The starting design is an 83-residue minibinder set against immunity protein 10 of a polymorphic toxin system from Lentzea, whose sequence here may be a single domain.

Target: MNGRPASVGRPFASAGQNAPVIKSGFTVRTHHVDADDNYLDEDLFTVAVAEQPDGAGRQLLITAADDDEDDPDEMASYCVVDETHCTSYGGVRRADLADGVVTLEFSDRAVKQLELAGPVVELRLELEPDAVVSLAEGMREVFISGPERFRPVLGGDLA

Starting design: MKRKEYRYIRILLQFWAKDGRIVNYRIYYFVDAEPPLYEVVDPDGNEEVLTREELREYLERLEREEMLNPLDAEEWIRRNEAQ

In silico complex, binder last:
Amino acid sequence: MNGRPASVGRPFASAGQNAPVIKSGFTVRTHHVDADDNYLDEDLFTVAVAEQPDGAGRQLLITAADDDEDDPDEMASYCVVDETHCTSYGGVRRADLADGVVTLEFSDRAVKQLELAGPVVELRLELEPDAVVSLAEGMREVFISGPERFRPVLGGDLA
Amino acid sequence: MKRKEYRYIRILLQFWAKDGRIVNYRIYYFVDAEPPLYEVVDPDGNEEVLTREELREYLERLEREEMLNPLDAEEWIRRNEAQ
């Protein structure tokens, strides 16, 4: 009777059809990592990845916690923002980098906030090796910021 | 100054800009102000206190002039007020 959302939760196509996916993993073709020695008080350390070379398409911007603020609970942690400006604080449970793929596992709350198809997002890195190293270092710095209770378990090259 | 007077929620507005930069704004929602007030801190540290309607207009201008990806300002404000 109510079959409208049948396409949600079908990550694999069969018989020549692809189920639509609201927001899922993507191939990363450009990145950004802020410099560690930024002197401006108003700057926030941000790591970003995007599907297209110009920053368009799917994207995730991940910003380190701002230790100078007395934000409550999860808001005292790092922040994830996507291309539709959905926001999640402290919502990554696990982050791995292996074989050129960053795998992020989000909490149930973050899945709702970021409109994800499921809790696991895979980011296939089509980046130069030096960029992958830089991205990994930046992600590690972001993810260890803020309260320990919101920090993901880090694996692979992120550990 | 307003942040010392009012209880607030800090909201980050972050985006990839049309010129390729990653841009970060801080928006402080003063939950106890009547009517509601917002303080916007731009990437250069410039501060401006706005009403809710002025914030919506500010965000619409920012979306039009700088953001690579569209923003529905009213929806964004409403979403963040519900936190």

The binder lays two strands against the target. On the first, Trp16 lies among the target's Thr30, His31, Ala48, Val49, Ala50, Gly55 and Gln59, while Gln14 hydrogen-bonds to target Thr63. On the second, Ile22 rests on target His32, Thr46, Ala48 and Leu61. A binder loop spanning Leu68 to Leu71 reaches target Gly55, Gln59 and His85. All structures and binding effects here come from calculation, not experiment. Each step mutates the parent, meaning the best design so far, and is compared with it.

What does L71K do in the binder's loop?

Result: It is predicted to be damaging. Leucine lay against target His85. Lysine touches both His85 and Thr84, but the neighbouring binder Pro70 loses its backbone hydrogen bond to His85, which may outweigh the added contact.

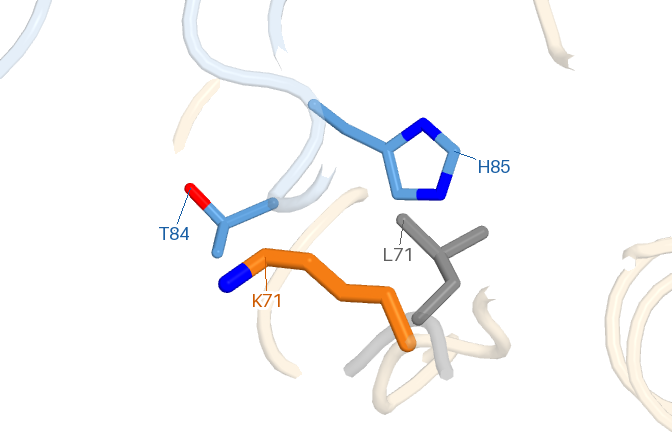
L71K is shown near target Thr84 and His85, with the old side chain gray, the new one orange and target residues blue. Dashes in these pictures mark polar contacts in a single prediction; only those that persist from model to model count as bonds in the text.

How does proline fare at the same position, in L71P?

Result: The design ranks worse. Proline still meets target His85, yet the Pro70 hydrogen bond again disappears, as does binder Asn69's contact with target Glu83. Touching His85 seems insufficient if the loop's backbone is disturbed.

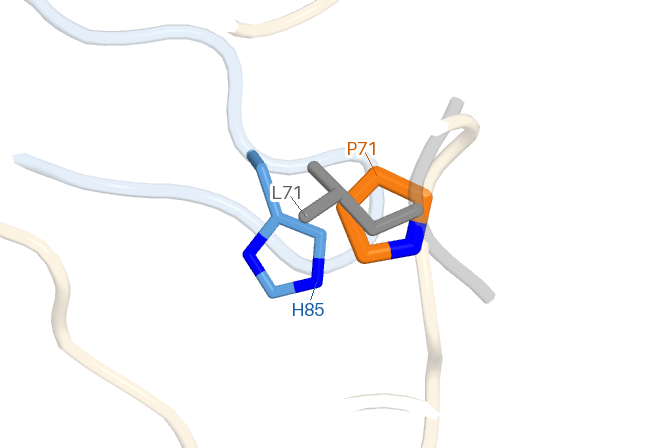
L71P is shown beside target His85.

What follows from R10L and I11L together, on the first strand?

Result: The pair is predicted to be tolerated, though it is not carried forward. Arg10 formed a salt bridge with target Asp71, whereas leucine only grazes Asp66, Met75 and Tyr89. Position 11 has no lasting target contact either way. The salt bridge appears dispensable in this parent.

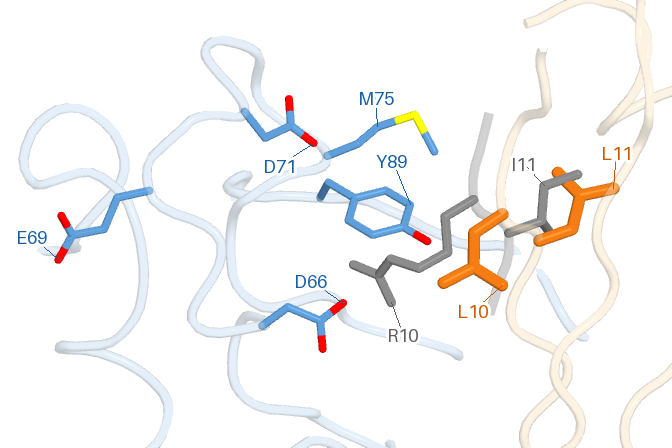
R10L and I11L are shown with target Asp66, Glu69, Asp71, Met75 and Tyr89.

What happens when the loop takes a neutral, polar side chain through L71Q?

Result: It is predicted to be harmless, and the parent stays. Glutamine gives up leucine's contact with target His85. The binder shifts, and its Arg10 gains hydrogen bonds to target Ala64 and Tyr89, possibly compensating.

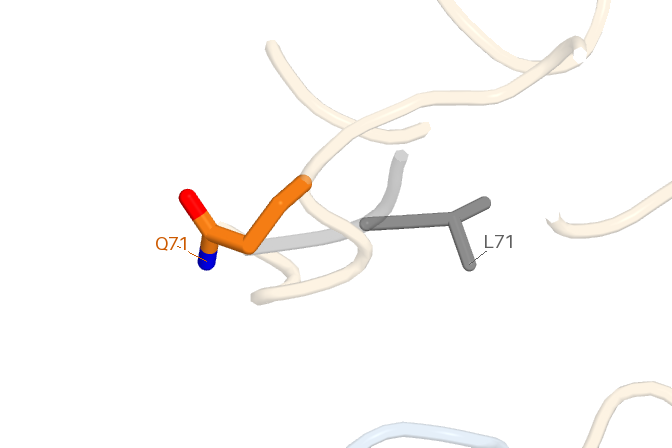
L71Q is shown with the old binder overlaid on the new pose and no target residue near enough to draw.

What about D42P, on the third strand, combined with L71H?

Result: The design ranks about the same and is set aside. Proline loses aspartate's faint contact with target Glu42, and histidine leaves target His85 to brush Glu115. The binder shifts and gains the same Arg10 hydrogen bonds as with L71Q, so gains and losses may again balance.

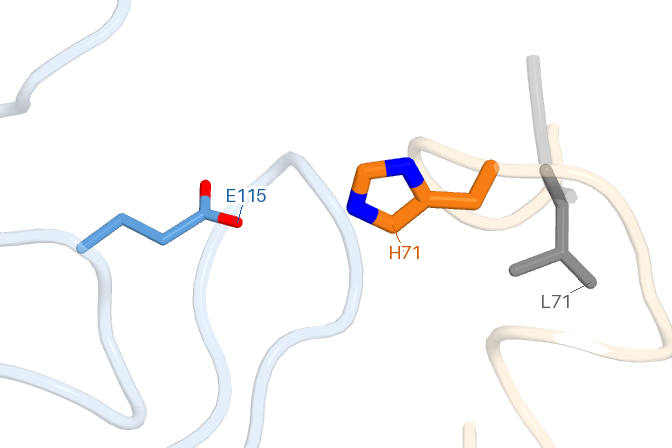
L71H is shown near target Glu115, with the old binder overlaid on the new pose.

How does the loop respond to N69G?

Result: The design is predicted to bind better and becomes the parent. Asparagine hydrogen-bonded to target Gln59 and touched Glu83, while glycine merely skims His85. The binder moves, bringing its Leu12 from target Leu44 to Thr63 and its Leu13 onto His85. Glycine allows backbone angles that other residues resist, which may let the strand settle more favorably.

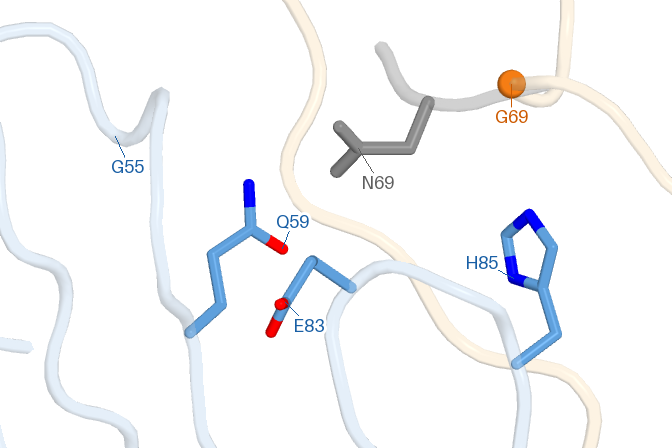
N69G is shown with target Gly55, Gln59, Glu83 and His85.

What does adding a hydroxyl to the first strand with F15Y do?

Result: It is predicted to be advantageous and is carried forward. Both rings make only glancing contact with target Leu61 and His85, so local contacts do not explain the gain. The pose changes, however. Binder Leu12 now rests on target Tyr89, and binder Arg10 bonds to target Asp66 and the backbone of Met75.

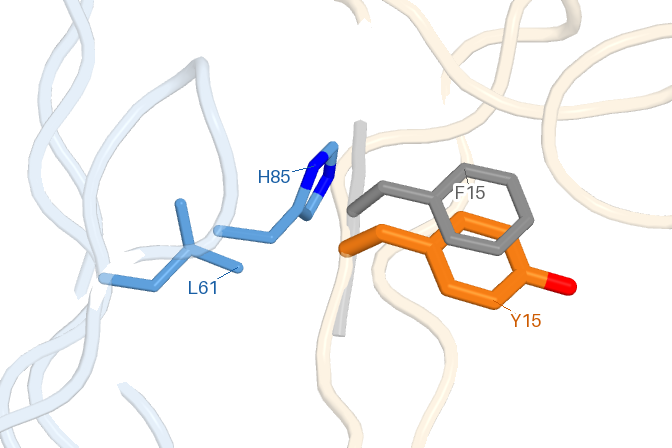
F15Y is shown with target Leu61 and His85.

What is the effect of N80Q, in the binder's second helix?

Result: It is predicted to be tolerated, leaving the parent in place. Asparagine had no persistent contact, and the longer glutamine just reaches target Thr87 and Tyr89. Binder Arg10 loses its bond to target Met75, and binder Leu12 its contact with Cys79, at no evident net cost.

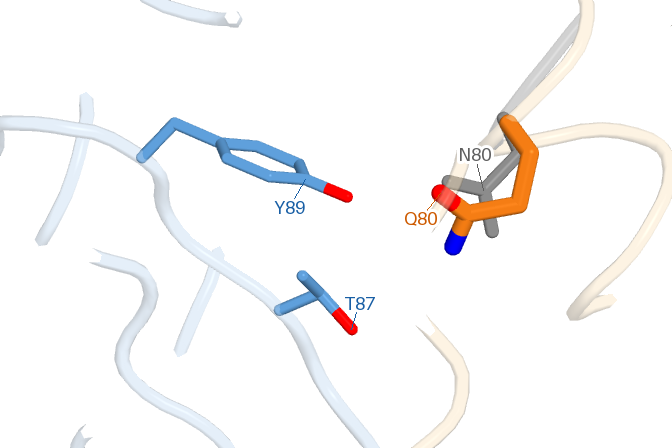
N80Q is shown with target Thr87 and Tyr89.

How does A33G fare in a loop away from the interface?

Result: It is predicted to be harmful. Neither residue has a steady hold on the target, but the binder shifts and loses the Arg10 and Leu12 contacts that arrived with F15Y. Added flexibility may affect the strand's placement from a distance.

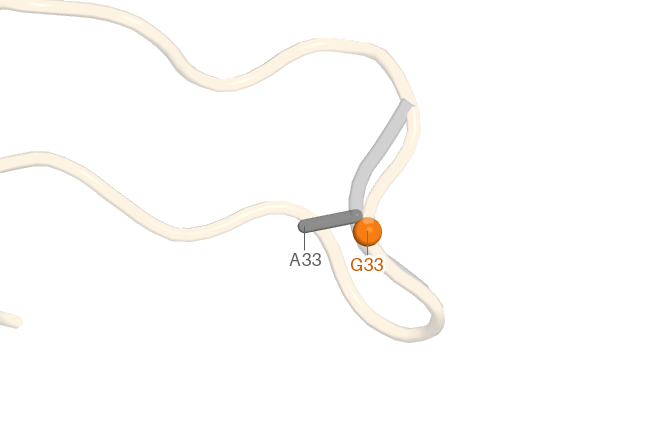
A33G is shown with the old binder overlaid on the new pose and no target residue within drawing range.

What comes of pairing L68E with N80Q?

Result: The design ranks far worse. Leu68 lay against target Gly55, whereas glutamate puts a negative charge near target Asp54. Gln80 makes no lasting contact, and binder Leu12 loses both its packing and its backbone hydrogen bond with target Tyr89. Since N80Q alone was tolerated, L68E is the likelier cause, perhaps partly through repulsion.

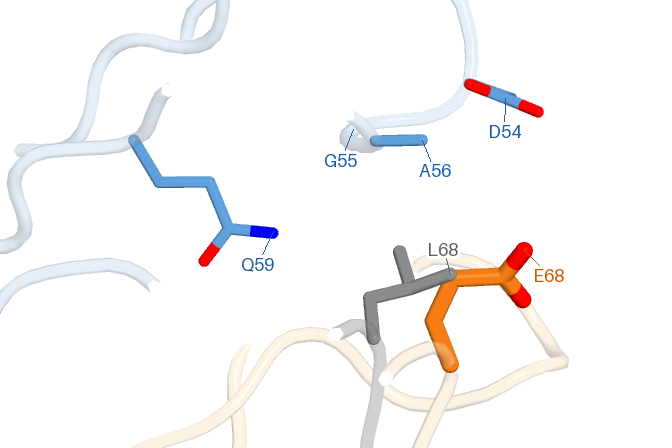
L68E is shown with target Asp54, Gly55, Ala56 and Gln59.

How does the uncharged L68V compare with the parent?

Result: It is predicted to be very damaging. Valine keeps the contact with target Gly55 and adds Ala56. However, binder Met67 and Pro70 come off target His85 and Thr84, and the Leu12 hydrogen bond to Tyr89 breaks. Charge therefore cannot be the whole story here. Valine branches close to the backbone and may restrict the loop's shape.

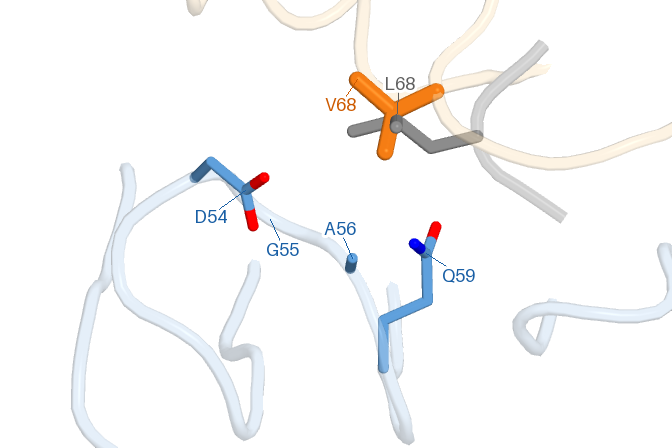
L68V is shown with target Asp54, Gly55, Ala56 and Gln59.

What happens with W16L on the first strand?

Result: The design is predicted to bind far worse. Of tryptophan's partners on the target, leucine retains only Gly55 and Gln59, losing Thr30, His31 and the stretch from Ala48 to Ala50. The binder also shifts, giving up contacts with target Thr84, His85 and Tyr89. The broad ring probably anchors it on a surface that leucine cannot span.

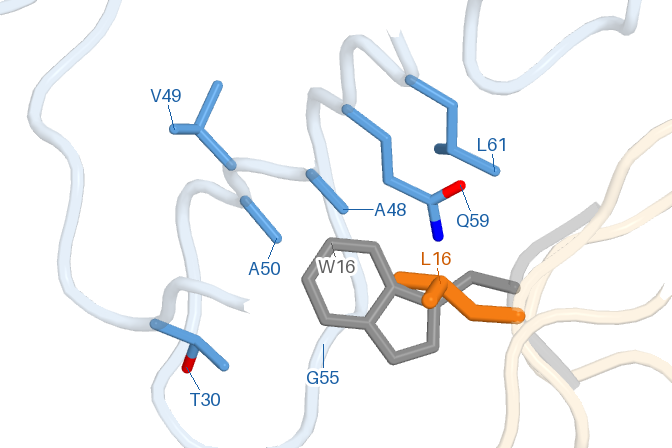
W16L is shown with target Thr30, Ala48, Val49, Ala50, Gly55, Gln59 and Leu61.

What does I11L do on its own?

Result: It is predicted to be harmless and is not kept. Isoleucine grazes target Tyr89, and leucine grazes Tyr89 and Met75. Swapping similar hydrophobic residues at the interface's margin seems to matter little.

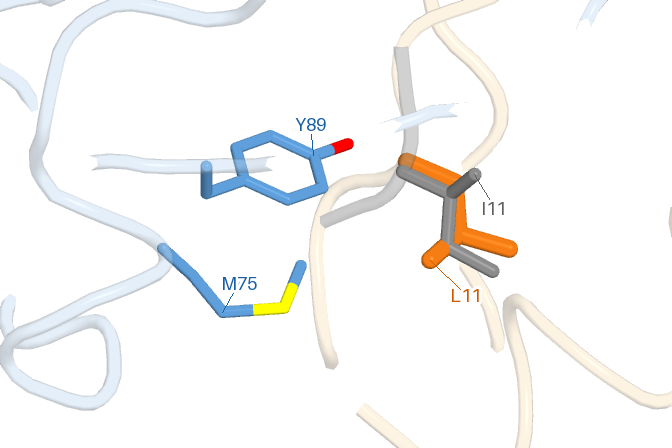
I11L is shown with target Met75 and Tyr89.

How do two smaller residues, from Q14S and L68G, fare together?

Result: The pair is predicted to be helpful and gives the new parent. Serine preserves glutamine's hydrogen bond to target Thr63 while shedding its packing against Thr63 and Val81. Gly68 no longer touches target Gly55. Binder Asn24 gains a hydrogen bond to target Thr46, and binder Arg10 and Arg26 lose salt bridges to Asp66. A closer strand fit or a freer loop could be responsible, but neither mutation is tested alone.

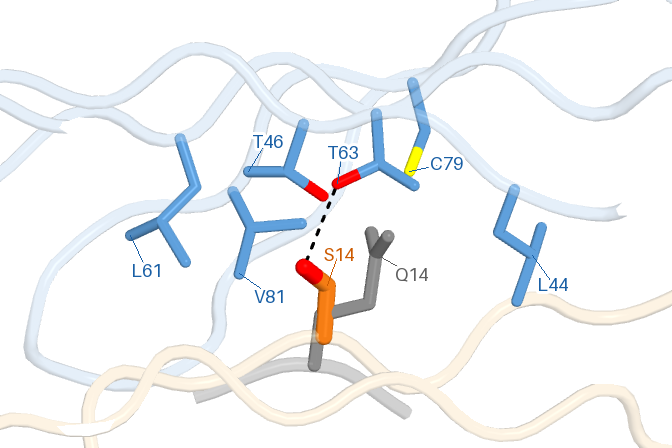
Q14S is shown with target Leu44, Thr46, Leu61, Thr63, Cys79 and Val81.

What if that serine becomes hydrophobic, through S14I?

Result: The design ranks worse. Isoleucine presses against target Thr63 and Val81 but cannot supply the side-chain hydrogen bond that serine and glutamine both made. The bond from binder Asn24 to target Thr46 goes too. This site appears to favor a polar partner over extra packing.

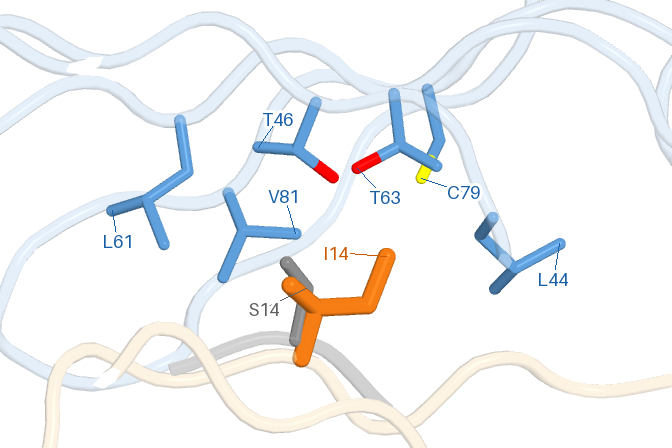
S14I is shown with target Leu44, Thr46, Leu61, Thr63, Cys79 and Val81.

What does Y8H do on the first strand?

Result: It is predicted to be harmful. Tyrosine lay against target Asp71 and hydrogen-bonded to it, while histidine, probably too short, makes no stable contact. The binder's salt bridges to target Asp66 return, as they did with S14I, without making up the loss.

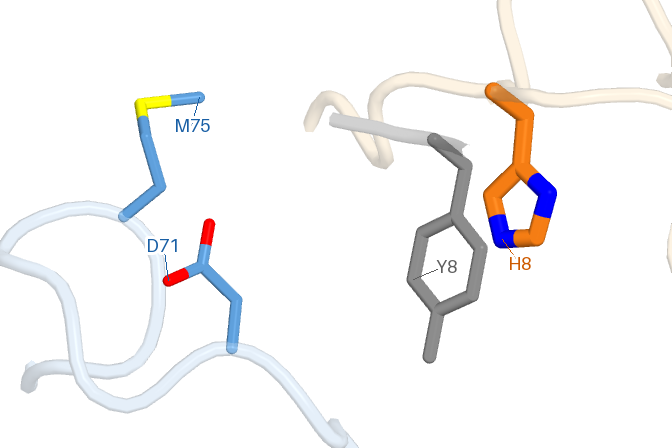
Y8H is shown with target Asp71 and Met75.

The best design overall carries Q14S, F15Y, L68G and N69G. It ranks far better than the start, and its interface is predicted with confidence.

Final design: MKRKEYRYIRILLSYWAKDGRIVNYRIYYFVDAEPPLYEVVDPDGNEEVLTREELREYLERLEREEMGGPLDAEEWIRRNEAQ

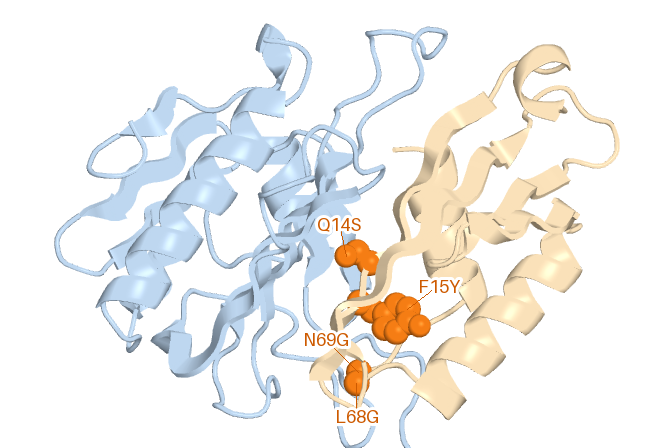
The whole final complex is shown with the target pale blue, the binder pale orange and side chains that differ from the start as orange spheres.

Against this target, the predictions favor a binder whose first strand carries the interface. They call for a broad aromatic Trp16 over target Thr30 and Ala48 to Ala50, a hydrogen-bonding side chain such as Ser14 facing target Thr63, and Tyr8 reaching target Asp71. Tyrosine is preferred to phenylalanine at position 15, apparently indirectly. In the final model, binder Leu12 also lies against target Ala65, Cys79 and Tyr89, supported by Ile22 and Asn24 around target Thr46, though these three binder positions are never mutated.

In the binder's loop, the predictions favor glycine at 69, and at 68 when paired with Ser14, with Pro70's backbone bonded to target His85. They argue against leucine at 16, isoleucine at 14, histidine at 8, glycine at 33, lysine or proline at 71, and valine or probably glutamate at 68. Salt bridges to target Asp66 come and go in both better and worse designs, so they are a poor guide to predicted binding.